Design review of a minibinder against a YbaB/EbfC family protein

The starting design is an 82-residue minibinder that lays two helices across its target, a YbaB/EbfC family nucleoid-associated protein from Kineosporia babensis. All structures and binding changes described here are computed, and none was measured in the lab.

Target sequence: MKLPDIEDLNPDHLSVYRERAAAATEQWHAMRSNTDALQQELAAVRGTATSPDGYVSAVVNLQGLLQELDLDPRIYRYTDSEALAASVKNTVQKATEDATQRAQAAMDARGPGHSLVGLMRGEIPDFSGGDGASAAF

Starting binder: PTPFEEREIAIVRRNARQLAAAFEREARKYRRQAAATDSRAQKMLLFVDFVSNLDDALAAINADLFDRLDEVDREEEAARRQ

In silico complex, binder last:
């Protein structure tokens, strides 16, 4: 049964509204469960990169914070500190790009789900209809 | 409608307004925070927070709906036994 706007509700609609509110609550919890799993995956994401010469390796988290930096002992042979600094900066940048790609893959693997896609676009459900409790999905 | 039914309809209308307000508040917060960063990764983390906060708020609002409707049902039943 399709519910009318909330201003037009009558006593015959109360049991349907309650049932739909309960169903929507379960759907919101399911969405939260998916997002909690995603949050755990995002917290564990590490991006990695190695410089072309192999002398610099970096690991960053999704926030871009450097977790590991490995410098091959051959870096002590450098006579150009600016070149080494550029190599480190570039390697950290590539590790950050890798972390973002891994995070995007984790989000894609969970599928869009109608609720996630709409919410990511900032769509606000219309609660003026009697189906307001379920309108988020 | 009976006075009990009028109370239930008022409870339902309040629920709808509360859901709309909570959704608008959390969505507006998310949009503002996401617009303040160019980082795609940061937007993903903000979205996770948004979903968590939204679920907490909406579930609490519907839990209150069910409690209030159950209370009216109990009062109506008690009145019929007199």
């Amino acid at each position: 049964m399709k519910l009318p706007d909330i201003e037009d509700l009558n006593p015959d609609h109360l049991s349907v509204y309650r049932e739909r509110a309960a169903a929507a609550t379960e759907q919101w919890h399911a969405m939260r469960s998916n997002t909690d799993a995603l949050q755990q995956e995002l917290a564990a994401v590490r991006g990695t990169a190695t410089s072309p010469d192999g002398y610099v390796s970096a690991v960053v988290n999704l926030q871009g914070l450097l977790q590991e930096l490995d410098l091959d002992p051959r870096i002590y042979r450098y006579t150009d500190s600016e070149a080494l600094a550029a190599s480190v900066k570039n390697t950290v940048q590539k590790a950050t790009e890798d972390a973002t790609q891994r995070a995007q893959a984790a989000m894609d693997a969970r599928g869009p789900g109608h609720s996630l896609v709409g919410l990511m676009r900032g769509e606000i459900p219309d609660f003026s209809g009697g189906d307001g409790a379920s309108a988020a999905f | 409608p009976t006075p009990f039914e009028e109370r239930e309809i008022a409870i339902v209308r309040r629920n709808a307004r509360q859901l709309a307000a909570a959704f608008e508040r959390e969505a507006r917060k998310y949009r503002r925070q996401a617009a303040a960063t160019d980082s795609r990764a940061q937007k993903m983390l903000l979205f996770v927070d948004f979903v968590s906060n939204l679920d907490d708020a909406l579930a609490a609002i519907n839990a209150d709906l069910f409690d209030r409707l159950d209370e009216v049902d109990r009062e109506e039943e008690a009145a019929r036994r007199q």

The binder's first helix runs past target I6, P11, L14 and Y17, then reaches the loop around target I124. Its second helix begins with M44, L45, F47 and V48 against a largely nonpolar patch that includes target L38, L42, L62 and M107. It then crosses target R32 and W28 and ends with F66, L69 and two aspartates around target R18. Each candidate changes the binder and is compared with the parent sequence, meaning the best design up to that point.

If I9L, F23W and D56E are applied to the binder, predicted binding stays about flat. The leucine keeps the isoleucine's contacts with target N10, P11 and L14 and adds target L9. The tryptophan gives up the phenylalanine's place near target I124 and F127, and the glutamate loses the salt bridge to target R32. Either these contacts matter little or the effects cancel. The parent sequence stays.

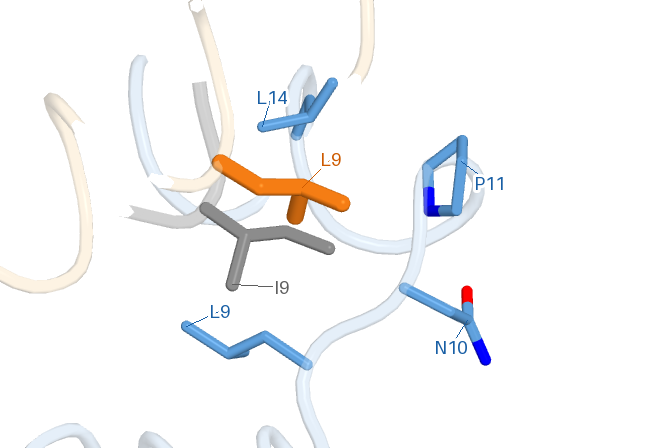
I9L beside target L9, N10, P11 and L14, with the old side chain gray, the new one orange and target residues blue. Each close-up shows one of several predicted models, with close polar atoms joined by dashes; some don't hold up in repeat predictions, and the text doesn't count them.

R13W, N15L and L69Q bring a large predicted impairment. In the parent, binder R13 hydrogen bonds to the backbone of target I6 and E7, N15 hydrogen bonds to target Y17, and L69 rests on target R18. The candidate has no reliable modelled placement, so its contacts cannot be read and no single change can be blamed.

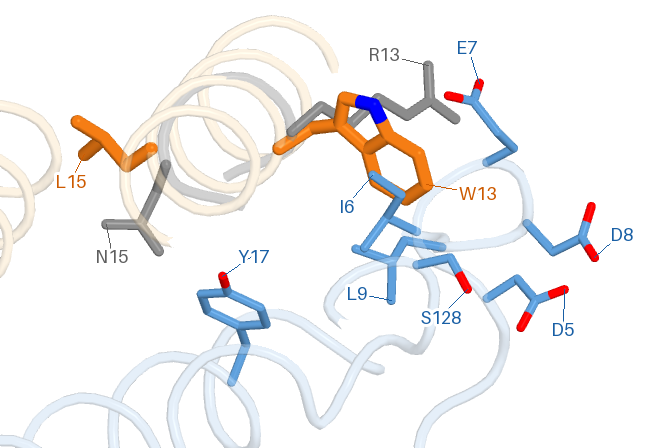
R13W and N15L laid onto the parent's pose, near target I6, E7 and Y17.

S52K is predicted to leave the binder holding the target about as tightly. The serine's backbone hydrogen bond to target R32 gives way to a lysine salt bridge with target D36 and a hydrogen bond to target Q39. Such polar pairings compete with water, which may explain why they add nothing. The change is not kept.

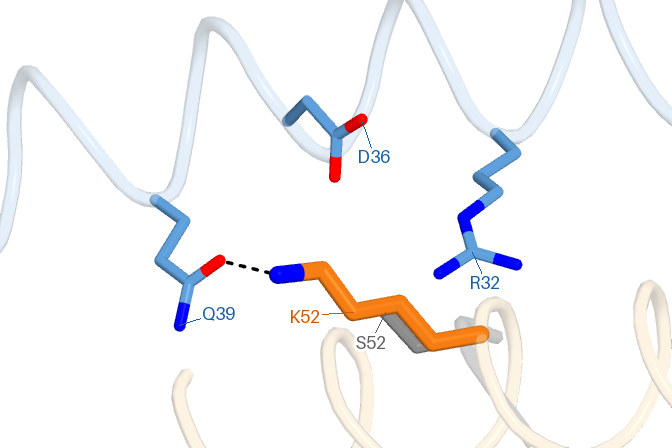
S52K with target R32, D36 and Q39.

With V51L, predicted binding goes up. The valine, in the second helix, touches target M31 and T35, whereas the longer leucine reaches target L119. Nearby, binder D55 trades its hydrogen bond to target H29 for one to the backbone of target R32. Leucine may fill this nonpolar space better, and it also favors a helix more than valine does. V51L enters the parent sequence.

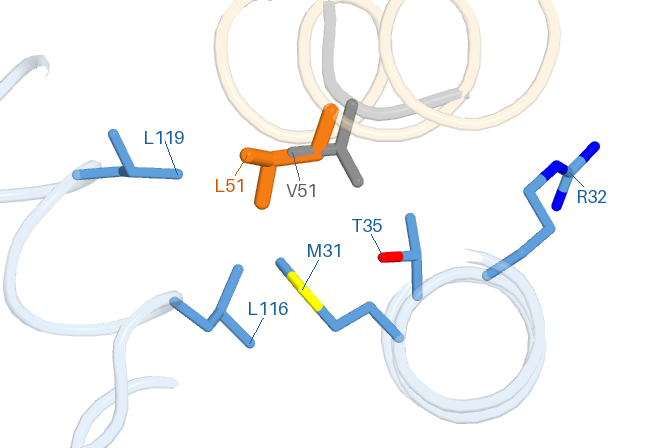
V51L among target M31, T35, L116 and L119.

L69N on this new parent is a major predicted setback. The leucine lies against target R18, and with asparagine the complex can no longer be modelled with confidence. An arginine has a nonpolar stem beneath its charged tip, and a short polar amide is probably a poor substitute for leucine in covering it.

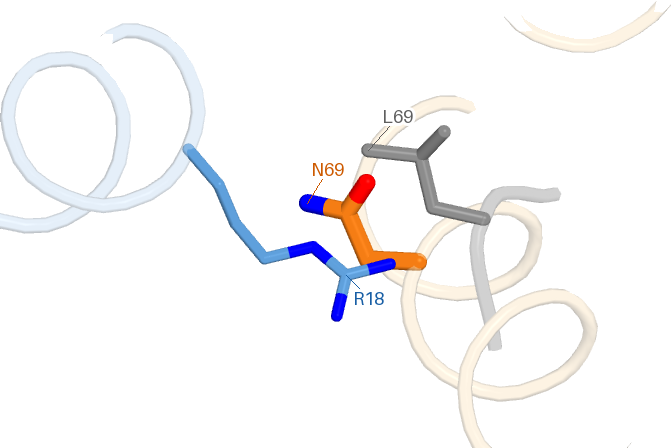
L69N laid onto the parent's pose, beside target R18.

A16I probably leaves the strength of binding about where it is in the model. The isoleucine retains the alanine's contact with target I6 and adds target Y17, while binder V12 loses touch with target L9. There seems to be room here but little to gain, and the parent keeps its alanine.

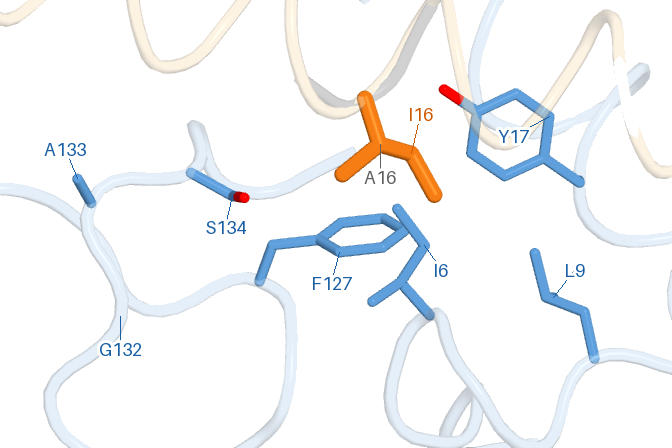
A16I near target I6, L9 and Y17.

If A41H, L45E and D56E are applied together, predicted binding falls sharply. The binder shifts, and the histidine touches target Q63 as well as L62. Neither glutamate finds a stable partner, so the leucine's packing on target L42, L62 and Q63 disappears along with the aspartate's salt bridge to target R32. Placing a charge on that nonpolar patch is a plausible cause, though it is not tested alone.

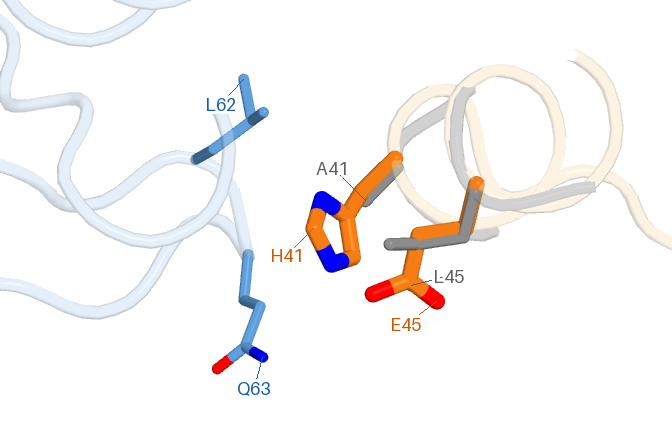
A41H and L45E near target L62 and Q63, with the old binder laid onto the new pose.

L58A is a predicted impairment. The alanine still touches target W28, as the leucine does, but a methyl group covers much less of an indole ring. Binder D55 also loses its hydrogen bond to the backbone of target R32. The tryptophan appears to need a substantial nonpolar partner.

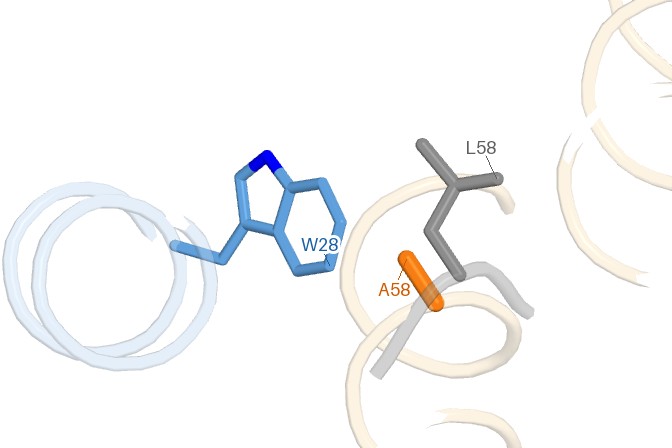
L58A against target W28.

F66W is expected to leave the binder holding the target far less tightly. The tryptophan keeps the phenylalanine's contacts with target A21 and A22 and adds target R18. Elsewhere, binder L19 comes off target W28, and D55 swaps its hydrogen bond from target R32 to T35. The larger ring may disturb how the helices sit, although the local contacts do not explain so large a loss.

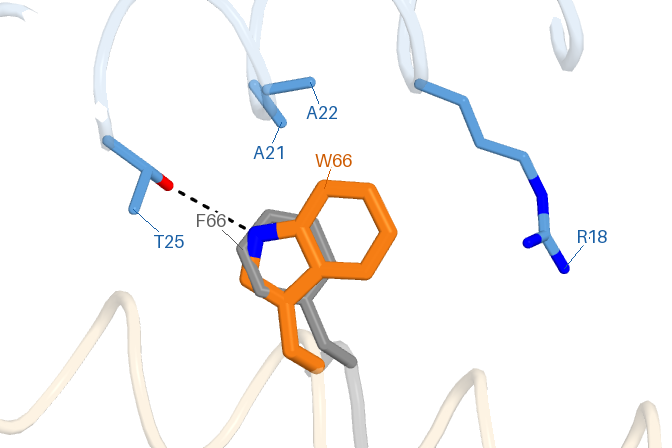
F66W with target R18, A21, A22 and T25.

When E5R, R40K and N62D are applied, predicted binding drops steeply. The arginine loses the glutamate's contact with target P11, while the lysine stays on target T100. The aspartate keeps a hydrogen bond to target T25 but loses the asparagine's packing on target W28 and its bond to the backbone of target A21. A carboxylate cannot donate to a backbone carbonyl as an amide can, which makes N62D a reasonable but unconfirmed suspect.

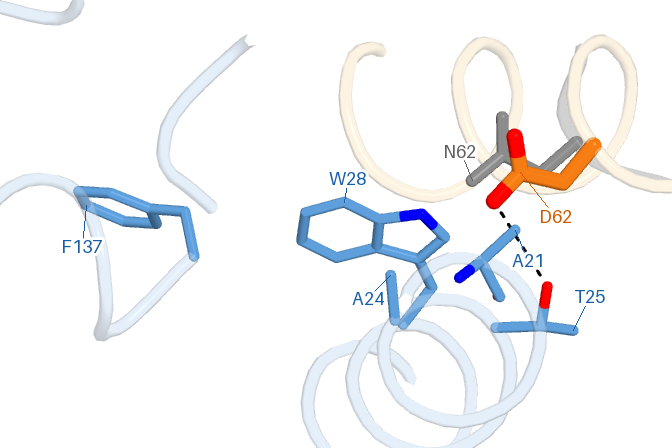
N62D near target A21, T25 and W28.

E5Y is modelled as a probable impairment. Where the glutamate touches only target P11, the tyrosine spreads over target N10, P11 and L14. Binder I9 meanwhile loses target N10 and P11, and R13 loses its hydrogen bond to the backbone of target E7. The ring seems to gain its contacts at its neighbors' expense.

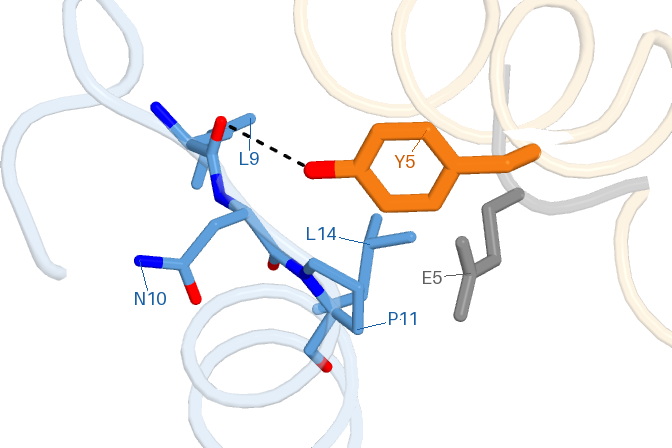
E5Y beside target N10, P11 and L14.

R13H, V48Q and L69Y are predicted to leave the binder much more weakly bound. They replace the arginine that bonds to the backbone of target I6 and E7, the valine on target L38 and Q39, and the leucine on target R18. No dependable pose emerges. The effects cannot be separated, but every candidate so far that replaces binder L69 has ended this way.

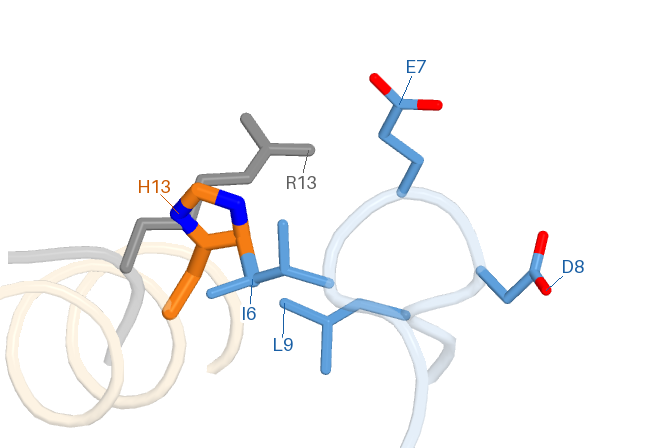
R13H near target I6, E7, D8 and L9.

If L19W, L45W and D55Y are applied, predicted binding holds roughly level. Position 19 moves from target W28 and F137 to L119, and position 45 stays on target L42 and L62 while exchanging Q63 for A43. The tyrosine forgoes the aspartate's hydrogen bond to target R32 and packs against target W28, M31 and R32. The interface appears to accommodate these three aromatics as a set, but they are not carried forward.

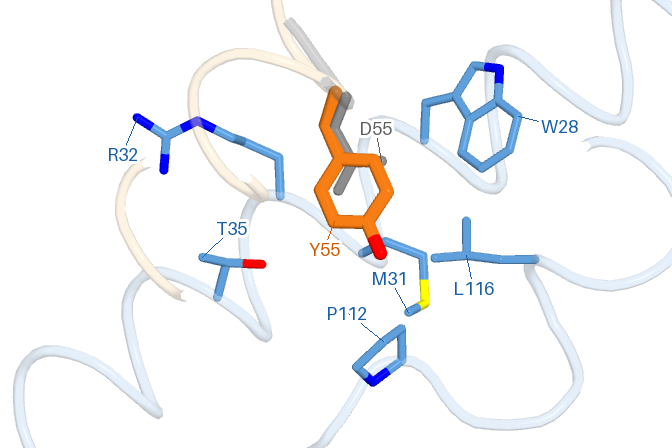
D55Y among target W28, M31, R32 and T35.

E24F, D49Q and D56W amount to a severe predicted impairment. The phenylalanine reaches target I124 and P125, where the glutamate only grazes target F127, and position 49 remains barely in reach of target Q39. The tryptophan lies on target R32 but cannot form the aspartate's salt bridge. The binder shifts, and its E5, E8 and I9 lose contacts with target N10, P11 and L14, which may outweigh the new packing.

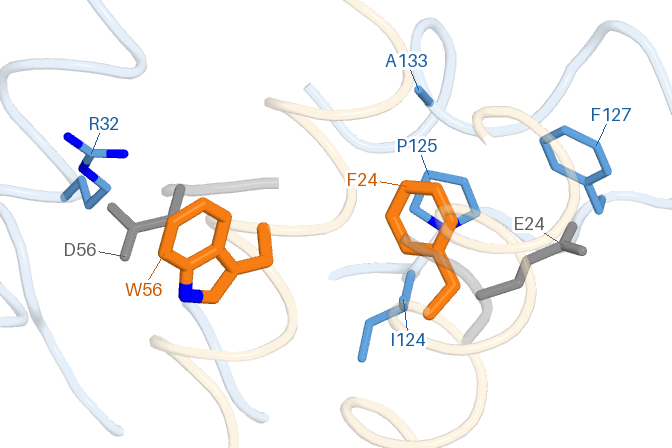
E24F and D56W with target R32, I124, P125 and F127.

I9N, F47Y and L65F probably leave the binder far less tightly bound, according to the prediction. The asparagine surrenders nearly all of the isoleucine's packing on target N10, P11 and L14. Position 47 moves from target L119 and M120 to M107, P125, F127 and F137, and position 65 makes fuller contact with target Y17 and A21. The pose shifts and binder R13 loses its bond to target I6, so the added aromatic contacts again accompany a loosened first helix.

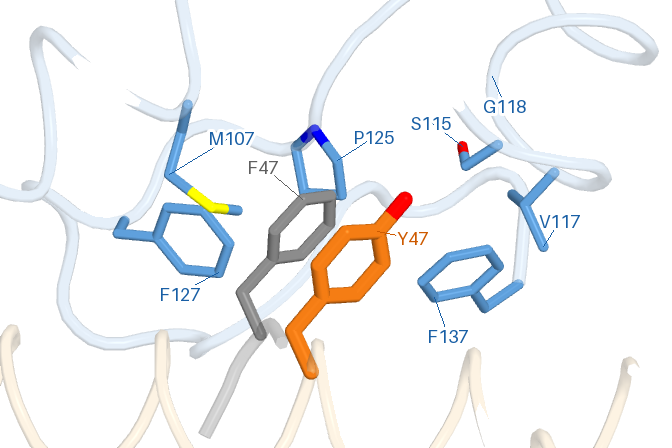
F47Y with target M107, P125, F127 and F137.

With V48A, predicted binding goes down. The valine packs on target L38 and Q39, and the alanine reaches only L38. Binder contacts with target W28 and R32 also thin out. Losing two methyl groups probably leaves this part of the interface underfilled.

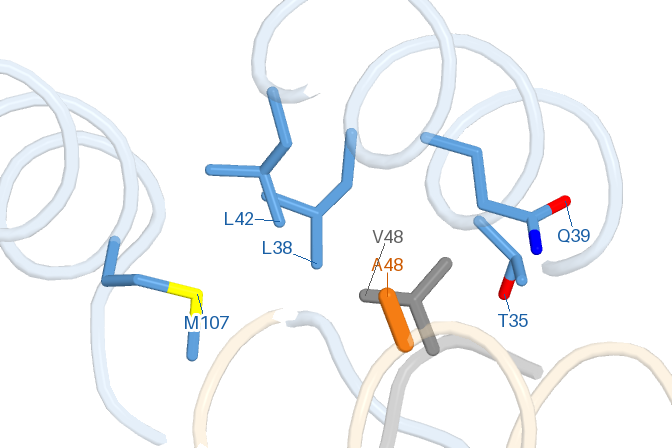
V48A near target T35, L38, Q39 and L42.

I9W, N15V and A41H register as a heavy predicted loss. The tryptophan leaves the isoleucine's site on target N10, P11 and L14 for target Y17, and the valine loses the asparagine's hydrogen bond to that tyrosine. The histidine bonds to the backbone of target L62, which the alanine only packs against, and touches target T96. The whole binder shifts, and the responsible change cannot be singled out.

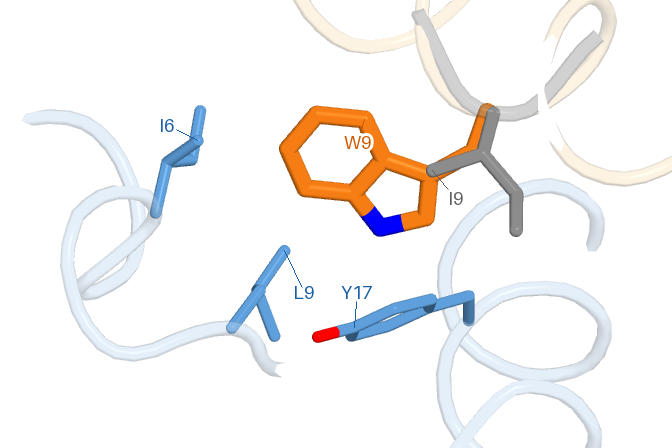
I9W near target I6, L9 and Y17, with the old binder laid onto the new pose.

E8K, D55L and A59I are predicted to leave the binder holding the target more tightly. The lysine touches target L14 just as the glutamate does. The leucine replaces a hydrogen bond to target R32 with packing on target W28, M31 and R32, and the isoleucine settles on target W28 and H29, which the alanine hardly reaches. Binder D73 loses its salt bridge to target R18. Fuller nonpolar cover around W28 is a likely explanation, though none of the changes is tested alone. All three enter the parent sequence.

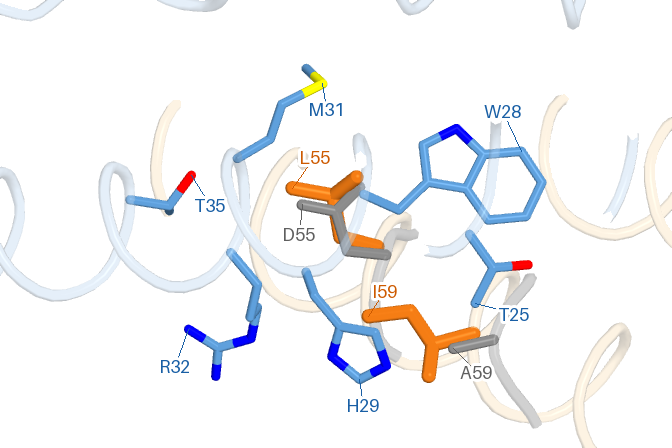
D55L and A59I around target W28, H29, M31 and R32.

If L55W is applied to that parent, predicted binding stays essentially flat. The tryptophan packs on the same target W28, M31 and R32 as the leucine and adds a hydrogen bond to target T35. Leucine may already cover the useful surface, and it is retained.

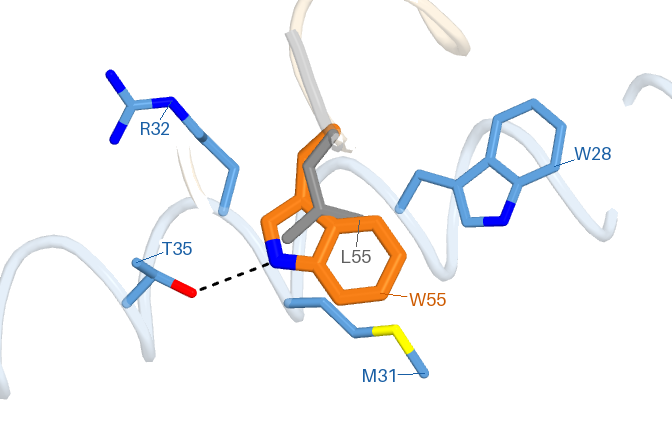
L55W with target W28, M31, R32 and T35.

The best design overall carries E8K, V51L, D55L and A59I. It is predicted to bind far better than the starting design, and its interface is modelled with confidence.

Final binder: PTPFEERKIAIVRRNARQLAAAFEREARKYRRQAAATDSRAQKMLLFVDFLSNLLDALIAINADLFDRLDEVDREEEAARRQ

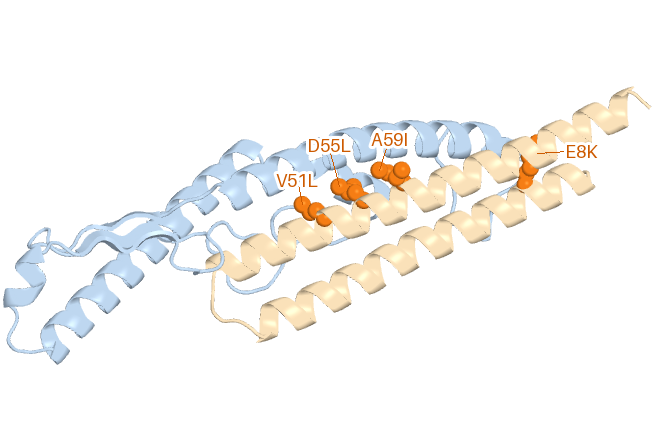
The final complex, with the target pale blue, the binder pale orange and the side chains that differ from the start as orange spheres.

Against this target, the predictions favor well-fitted nonpolar side chains along the binder's second helix. Around target W28 and M31, that means leucine at 58 and, on evidence from combined changes, leucine at 55 and isoleucine at 59. Tryptophan also fits at 55. Leucine is preferred to valine at 51, where it ends up against target P112, and valine to alanine at 48, beside target L38. Binder F66 and L69 suit the surface from target R18 to A22, where tryptophan at 66 and asparagine at 69 are each very costly.

The predictions also favor keeping an aliphatic residue at binder position 9 against target P11 and L14, a large nonpolar one at 45 against target L42 and L62, and the hydrogen bond donors R13, N15 and N62, although these lessons rest on grouped changes. They argue against shrinking the second helix's packing residues or making them polar, and against tyrosine at binder position 5. Extra contacts alone, as at binder positions 16 and 52, bring no predicted gain, and larger rings often prove costly when they come with a shifted pose or displaced neighbors.